# Substitutions in an antibody Fv against YrhB

The target was the uncharacterized protein YrhB from Escherichia coli.

Target sequence: MITYHDAFAKANHYLDDADLPVVITLHGRFSQGWYFCFEAREFLETGDEAARLAGNAPFIIDKDSGEIHSLGTAKPLEEYLQDYEIKKATFGLP

Starting Fv, with heavy and light chains each numbered sequentially: VH: EVQLVQSGAEVKKPGESLKISCKGSGYIFPVYQIGWVRQMPGKGLEWMGIIHPLLSDIRYSPSFQGQVTISADKSITTAYLQWSSLKASDTAMYYCARAERGLFGALAHWGQGTLVTVSS VL: DIVMTQTPLSSPVTLGQPASISCRSSQSLVSELDETDLYWLQQRPGQPPRLLIYEASYRFSGVPDRFSGSGAGTDFTLKISRVEAEDVGVYYCMQNLQLPFTFGGGTKVEIK

Co-folded model of the target and the binder:
């Protein structure tokens, strides 16, 4: 099981691979680890709607595996987290 | 350098309104939560509430729900605490503090405080 | 609400001697991810609070190593190994496991 500090660092490192600067906007706990939302740095600093990302799906880091799993943008974050919890309990996702 | 600069001391009468401010600088303001803490004269610290400026998500302590309004203006990187009708019991020092994202919301950066005195 | 109880209320200490401050919570501060949501703050006379310890035992950046935090579950301790004049002030524990976030009542450390 990894620590929050390791997870937060891993999330930032993962986002450093993006083609443009992005920043974590919201993060928190859920039963299987941590979730992260992000947005373009330019939008956050300037407020220019043209800089806002599209399709920036939240992701999680699993507490046991330390692996990153991208979620989706089609429904609320809470529903994606619940789906992940159910799948892991049922199929042993990593 | 992260800084939180609060508005100056206030002397008010009961029934007056007041809005005090907390200006953040040296960081990306919208993505850090700002908490408000009261310290009555000679007393300990009381958590009043917290705002996520980007999401406009505001949470109040039950003791302060309906007693104050917390808000933020991202365009000027400023959080606010306001009363519509002050009471003598609102006399206190008020702090803003930024919650750290990498320290699970620990309040690591504090404003200098705003002394509010309410007397007839 | 999680009630945070600090003892002692006042801790007069001779310079260079240790100080120990207790904090007890009315329920466990351990999150569902096995993290302890307990923090220690220092408030020097006339100053805003300052973060000392996060997650019960980790020193915040710039905090001298004479400060140490320990404990688990509901019982926590802040220790100052050798009290210096600059350590005078009031110390608070705080939890942010659940809303509303709550502070202990404070422990005043002073030089006798």

All structures and effects on binding were computed, and none was measured.

## 1. Heavy I28Q

The first candidate put glutamine in place of heavy I28, a CDR-H1 residue that lay against target V23 and R41. This was predicted to weaken binding greatly, so the starting design remained the template, the best design so far. The glutamine could not be placed with confidence. A loss of nonpolar packing was a plausible cause, though an uncertain one.

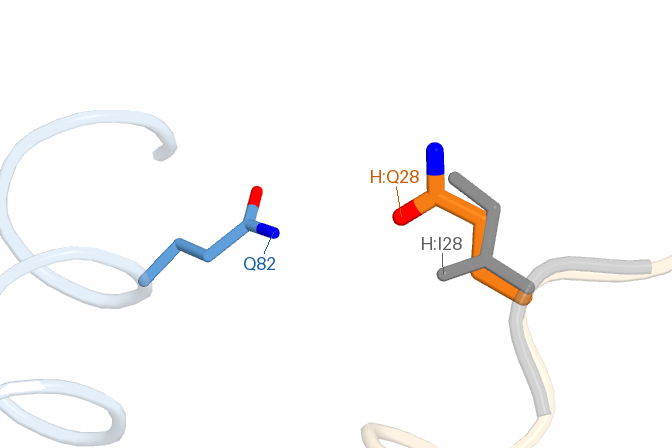
Heavy I28Q near target Q82, with the old binder laid onto the new pose, the old side chain in gray, the new one in orange and the target in blue. The close-ups each come from a single predicted structure, whose polar contacts are dashed; some don't hold up in repeat predictions, and the text doesn't count them.

## 2. Heavy V31I

Heavy V31 in CDR-H1, which touched target V23, T25 and L44, became isoleucine. Predicted binding hardly changed, and the template kept its valine. Isoleucine met the same residues, while nearby heavy I28 traded target V23 for L44 and E45. The extra carbon seemed to redistribute the packing without improving it.

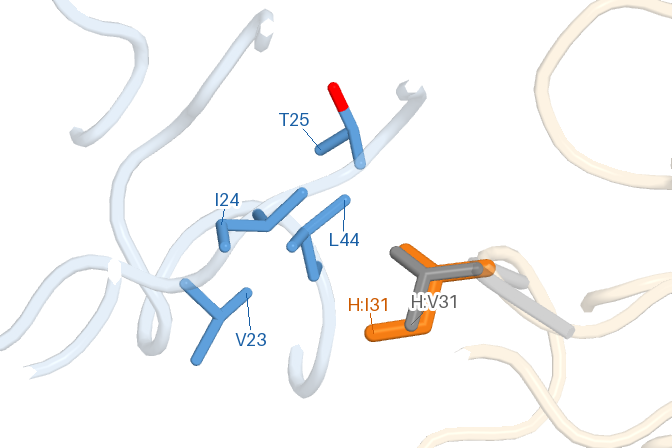
Heavy V31I with target V23, I24, T25 and L44.

## 3. Heavy F104D

In CDR-H3, aspartate replaced heavy F104, whose ring rested on target Y4 and R29. The substitution was computed to be roughly neutral and was not kept.

Aspartate still touched target Y4 and formed a salt bridge with R29, although light S31 lost its contact with that arginine. The new charge pair may have just offset the loss of the ring and the cost of stripping water from a carboxylate.

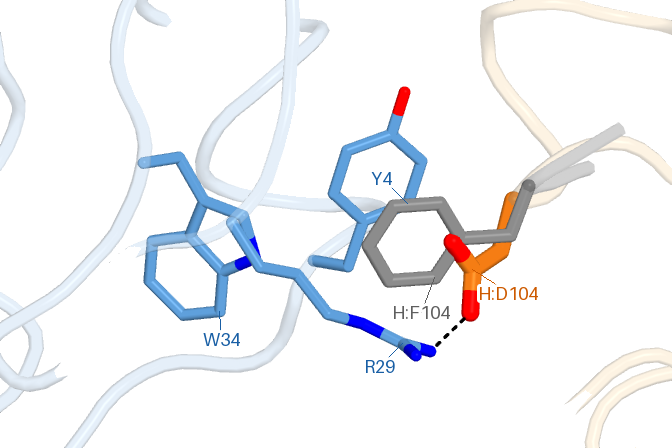
Heavy F104D with target Y4, R29 and W34.

## 4. Heavy L55W

Heavy L55, a CDR-H2 residue in contact with target L26, was changed to tryptophan. The complex was predicted to be about as stable as before, so the template stood. The larger side chain covered target T25 as well as L26. Heavy V31 and L54 already lay against T25, so further cover there may have been worth little.

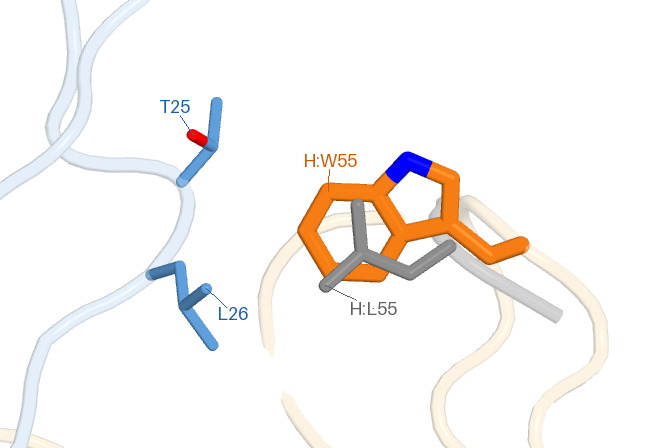
Heavy L55W beside target T25 and L26.

## 5. Heavy H52Y

This candidate carried tyrosine in place of heavy H52, which hydrogen-bonded from CDR-H2 to the backbone of target T25. The substitution was predicted to strengthen binding slightly, and the candidate became the template.

Tyrosine preserved the hydrogen bond and added packing against target L26. Elsewhere, heavy I28 reached target L44 and E45, and light S31 gained a hydrogen bond to target R29. The larger ring probably suited this strand because it could cover a nonpolar side chain while still offering the backbone a polar partner.

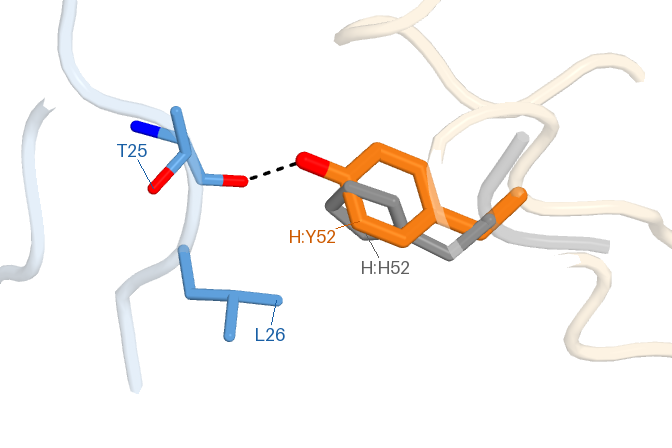
Heavy H52Y beside target T25 and L26.

## 6. Heavy L103I

Heavy L103 in CDR-H3 had no consistent contact with the target and was exchanged for its isomer, isoleucine. Computed to be slightly favorable, the substitution joined heavy H52Y in the template.

Isoleucine only grazed target Y4. Its neighbor, heavy F104, gained contact with target G28, while the contacts just acquired by heavy I28 and light S31 disappeared. These shifts did not clearly explain the gain, though branching closer to the backbone may have adjusted the loop's shape.

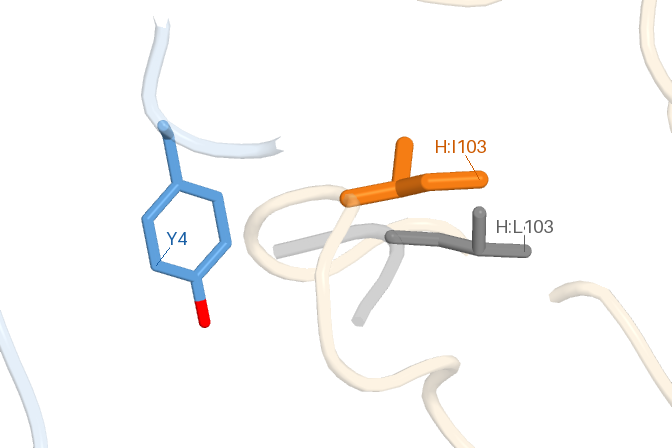
Heavy L103I near target Y4.

## 7. Heavy G102S

Serine replaced heavy G102 in CDR-H3, whose backbone hydrogen-bonded to target Y4 in the current template. This was predicted to stabilize the complex, and the serine was carried forward.

The new side chain lay against target F8, and the backbone hydrogen bond to Y4 now came from heavy R101. Heavy F104 also reached target H27 while leaving W34, and light E32 met target F30. Serine is less flexible than glycine, so the benefit may have come from settling this version of the loop as much as from touching F8.

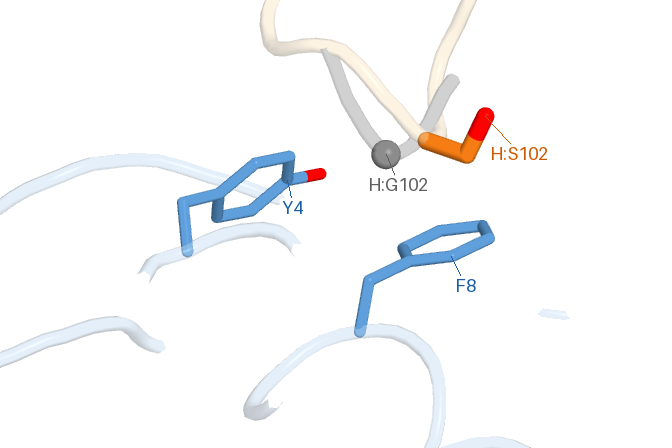
Heavy G102S with target Y4 and F8.

## 8. Heavy V31I

On the updated template, heavy V31 contacted target T25 and L44, and it was changed to isoleucine. The computed effect was negligible, and valine stayed. Isoleucine had the same partners, and heavy I28 again moved from target V23 toward L44 and E45. Valine apparently supplied all the useful bulk at this position.

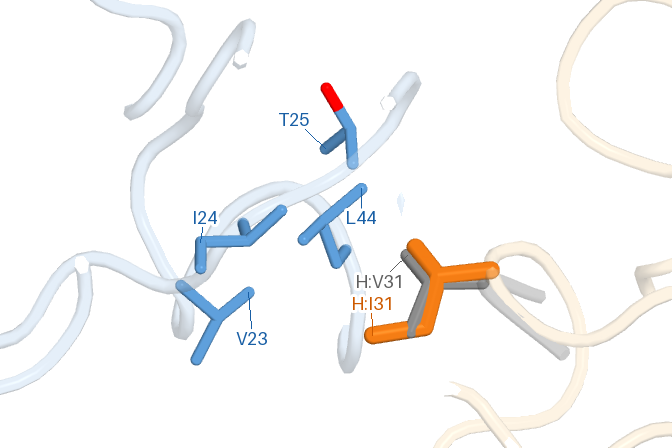
Heavy V31I among target V23, I24, T25 and L44.

## 9. Heavy F104I

Heavy F104, by now spread across target Y4, H27, G28 and R29, was replaced with isoleucine. Binding was predicted to be much the same, and the template retained phenylalanine.

Isoleucine held on to target Y4 and R29 but did not reach H27 or G28. Together with the aspartate result, this suggested that an aromatic ring was dispensable here. All three side chains engaged Y4 and R29 in some way.

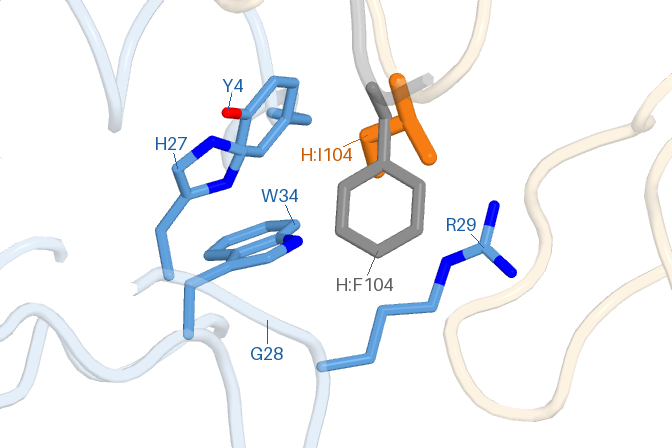
Heavy F104I with target Y4, H27, G28, R29 and W34.

## 10. Heavy R101P

Proline was substituted for heavy R101 in CDR-H3. The arginine touched target F8, I24 and H27, hydrogen-bonded to the I24 backbone, and used its own backbone to bond with target Y4. A slight strengthening of binding was predicted, making this candidate the template.

Proline kept the Y4 bond and the F8 contact but gave up I24 and H27. Heavy I28 regained target E45, and light S31 recovered its hydrogen bond to target R29. Proline's ring restricts the backbone, and a loop held nearer its bound shape may have outweighed the lost contacts.

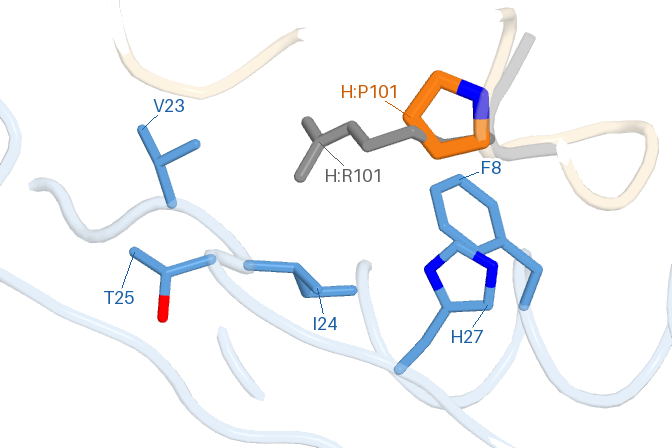
Heavy R101P with target F8, V23, I24, T25 and H27.

## 11. Heavy S102M

Heavy S102, which sat against target F8, became methionine. The substitution was predicted to destabilize the complex slightly and was dropped. Methionine reached target H5 as well as F8, but light E35 lost its hydrogen bond to the backbone of target Y4. Accommodating a long, flexible side chain beside this helix may have cost more than the added contact returned.

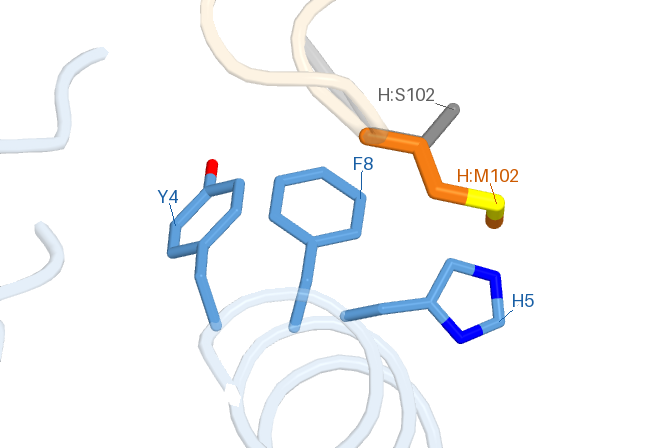
Heavy S102M with target Y4, H5 and F8.

## 12. Heavy V31I

Isoleucine was placed at heavy V31, whose only partner in this template was target L44. The candidate and the template were about level in predicted binding, and the template was unchanged. Isoleucine added target V23 and T25 to the L44 contact. With similar outcomes in three backgrounds, the position seemed indifferent to the extra carbon, even when it extended the contact surface.

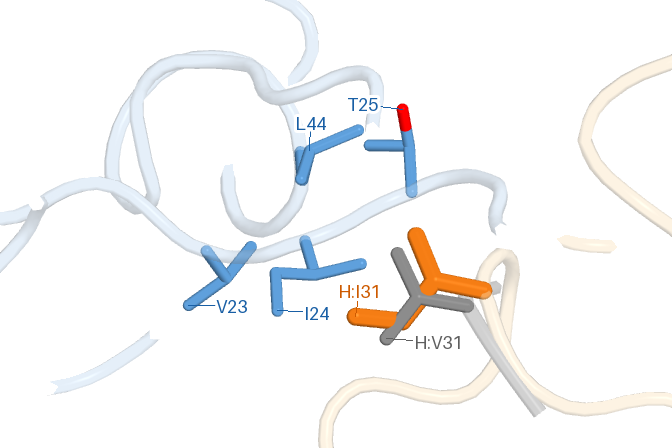
Heavy V31I alongside target V23, I24, T25 and L44.

## 13. Heavy S102G

This candidate returned heavy S102 to glycine, removing the side chain that touched target F8. The reversal was computed to be about neutral, and serine stayed in the template.

Glycine only brushed target Y4, H5 and F8, and the hydrogen bonds from light S31 to target R29 and from light E35 to target Y4 were lost. Serine's earlier advantage therefore seemed to depend on context. With heavy P101 now next door, the loop may no longer have needed that restraint.

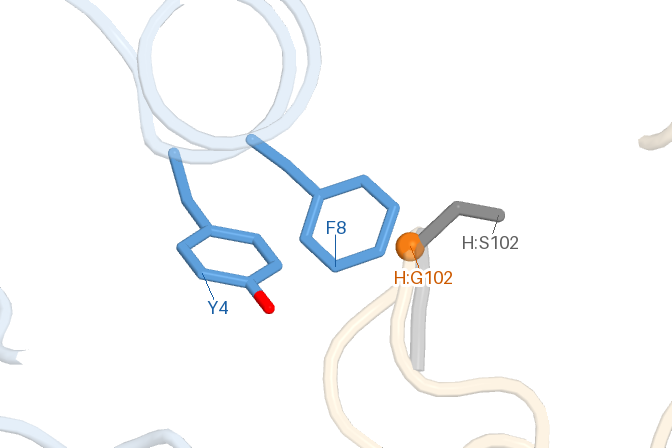
Heavy S102G near target Y4 and F8.

## 14. Heavy P30N

Heavy P30 in CDR-H1, which made only glancing contact with target L44, was changed to asparagine. No appreciable shift in binding was predicted, and proline was retained. Asparagine hydrogen-bonded to the L44 backbone, while heavy F104 lost target G28. The new bond probably replaced comparable bonds to water, leaving little net gain.

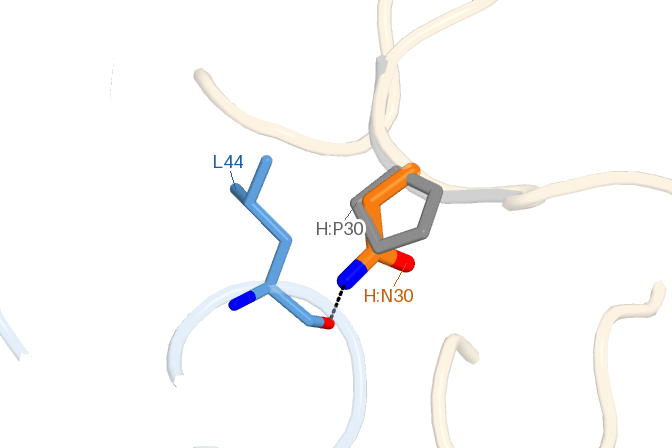
Heavy P30N beside target L44.

## 15. Light D37Q

Glutamine replaced light D37, a CDR-L1 residue that formed a salt bridge with target R29. The predicted stability of the complex stayed about the same, and the substitution was not adopted. Glutamine still lay against R29, though without the charge pairing. Light E35 kept its own salt bridge to that arginine, which may have made the second acid expendable.

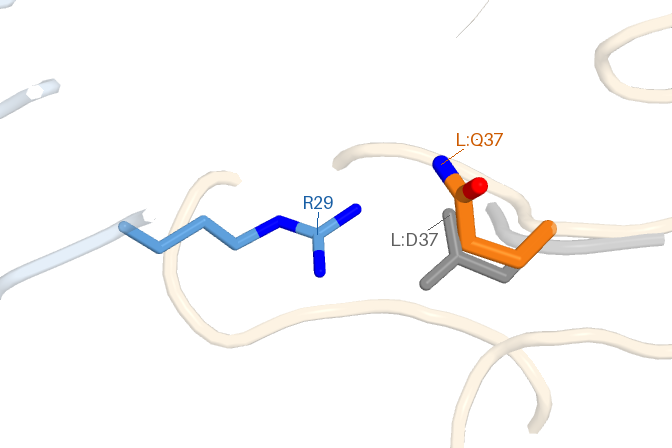
Light D37Q beside target R29.

## 16. Light E35W

Light E35 in CDR-L1 was exchanged for tryptophan. The glutamate formed a salt bridge with target R29, hydrogen-bonded to the backbone of target Y4, and both touched and hydrogen-bonded to target W34. The substitution was computed to be highly unfavorable, so the template kept glutamate.

Tryptophan rested on Y4 and R29 but reproduced none of those polar interactions. The disturbance reached CDR-H3, where heavy P101 left target Y4 and F8 for H27, and CDR-H2, where heavy L55 lost target L26. Other candidates had lost the bond from light E35 to Y4 without penalty, so the likelier cause was removal of the whole polar network combined with the bulk of the indole.

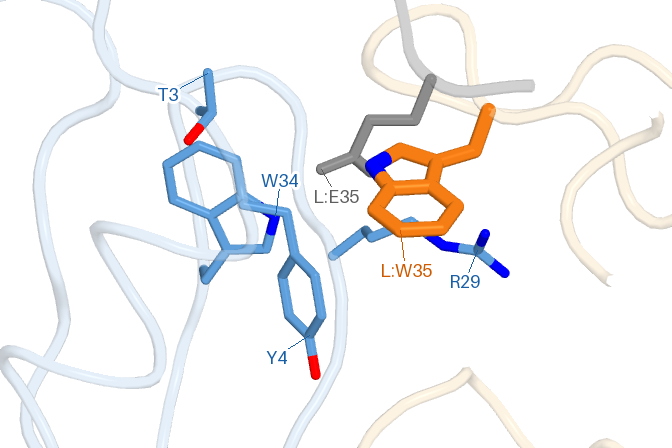
Light E35W with target T3, Y4, R29 and W34.

## The final design and what the target preferred

The best design was candidate 10, which carried heavy H52Y, R101P, G102S and L103I with an unchanged light chain. It was predicted to bind far more strongly than the starting Fv, and its interface was modelled with moderate confidence.

Final sequence: VH: EVQLVQSGAEVKKPGESLKISCKGSGYIFPVYQIGWVRQMPGKGLEWMGIIYPLLSDIRYSPSFQGQVTISADKSITTAYLQWSSLKASDTAMYYCARAEPSIFGALAHWGQGTLVTVSS VL: DIVMTQTPLSSPVTLGQPASISCRSSQSLVSELDETDLYWLQQRPGQPPRLLIYEASYRFSGVPDRFSGSGAGTDFTLKISRVEAEDVGVYYCMQNLQLPFTFGGGTKVEIK

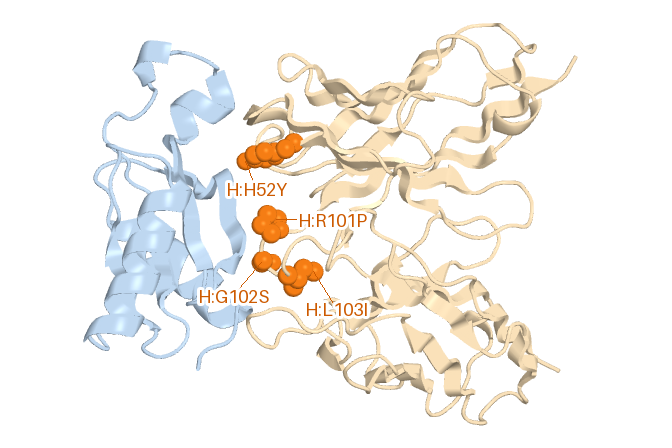
The whole final complex, with the target in pale blue, the binder in pale orange and the side chains that differ from the start as orange spheres.

The predictions most clearly favored keeping two starting residues: an acid at light 35, among target Y4, R29 and W34, and a nonpolar side chain at heavy 28, against the target helix bearing R41 and E45. Each preference rested on a single substitution, and the structural basis at heavy 28 was uncertain.

For added strength, the predictions favored tyrosine at heavy 52, bonding to the backbone of target T25 while covering L26. Near target Y4 and F8, they favored a compact and probably restrained CDR-H3, with proline at heavy 101, a small residue at 102 and isoleucine at 103. Heavy 30, 31, 55 and 104 and light 37 tolerated the alternatives tried without benefiting from them.

The predictions argued strongly against a bulky aromatic at light 35 or a polar amide at heavy 28, and mildly against a long side chain at heavy 102. Extra contacts alone were a poor guide: the favored designs preserved the polar network around target R29 and refined the fit of the heavy-chain loops.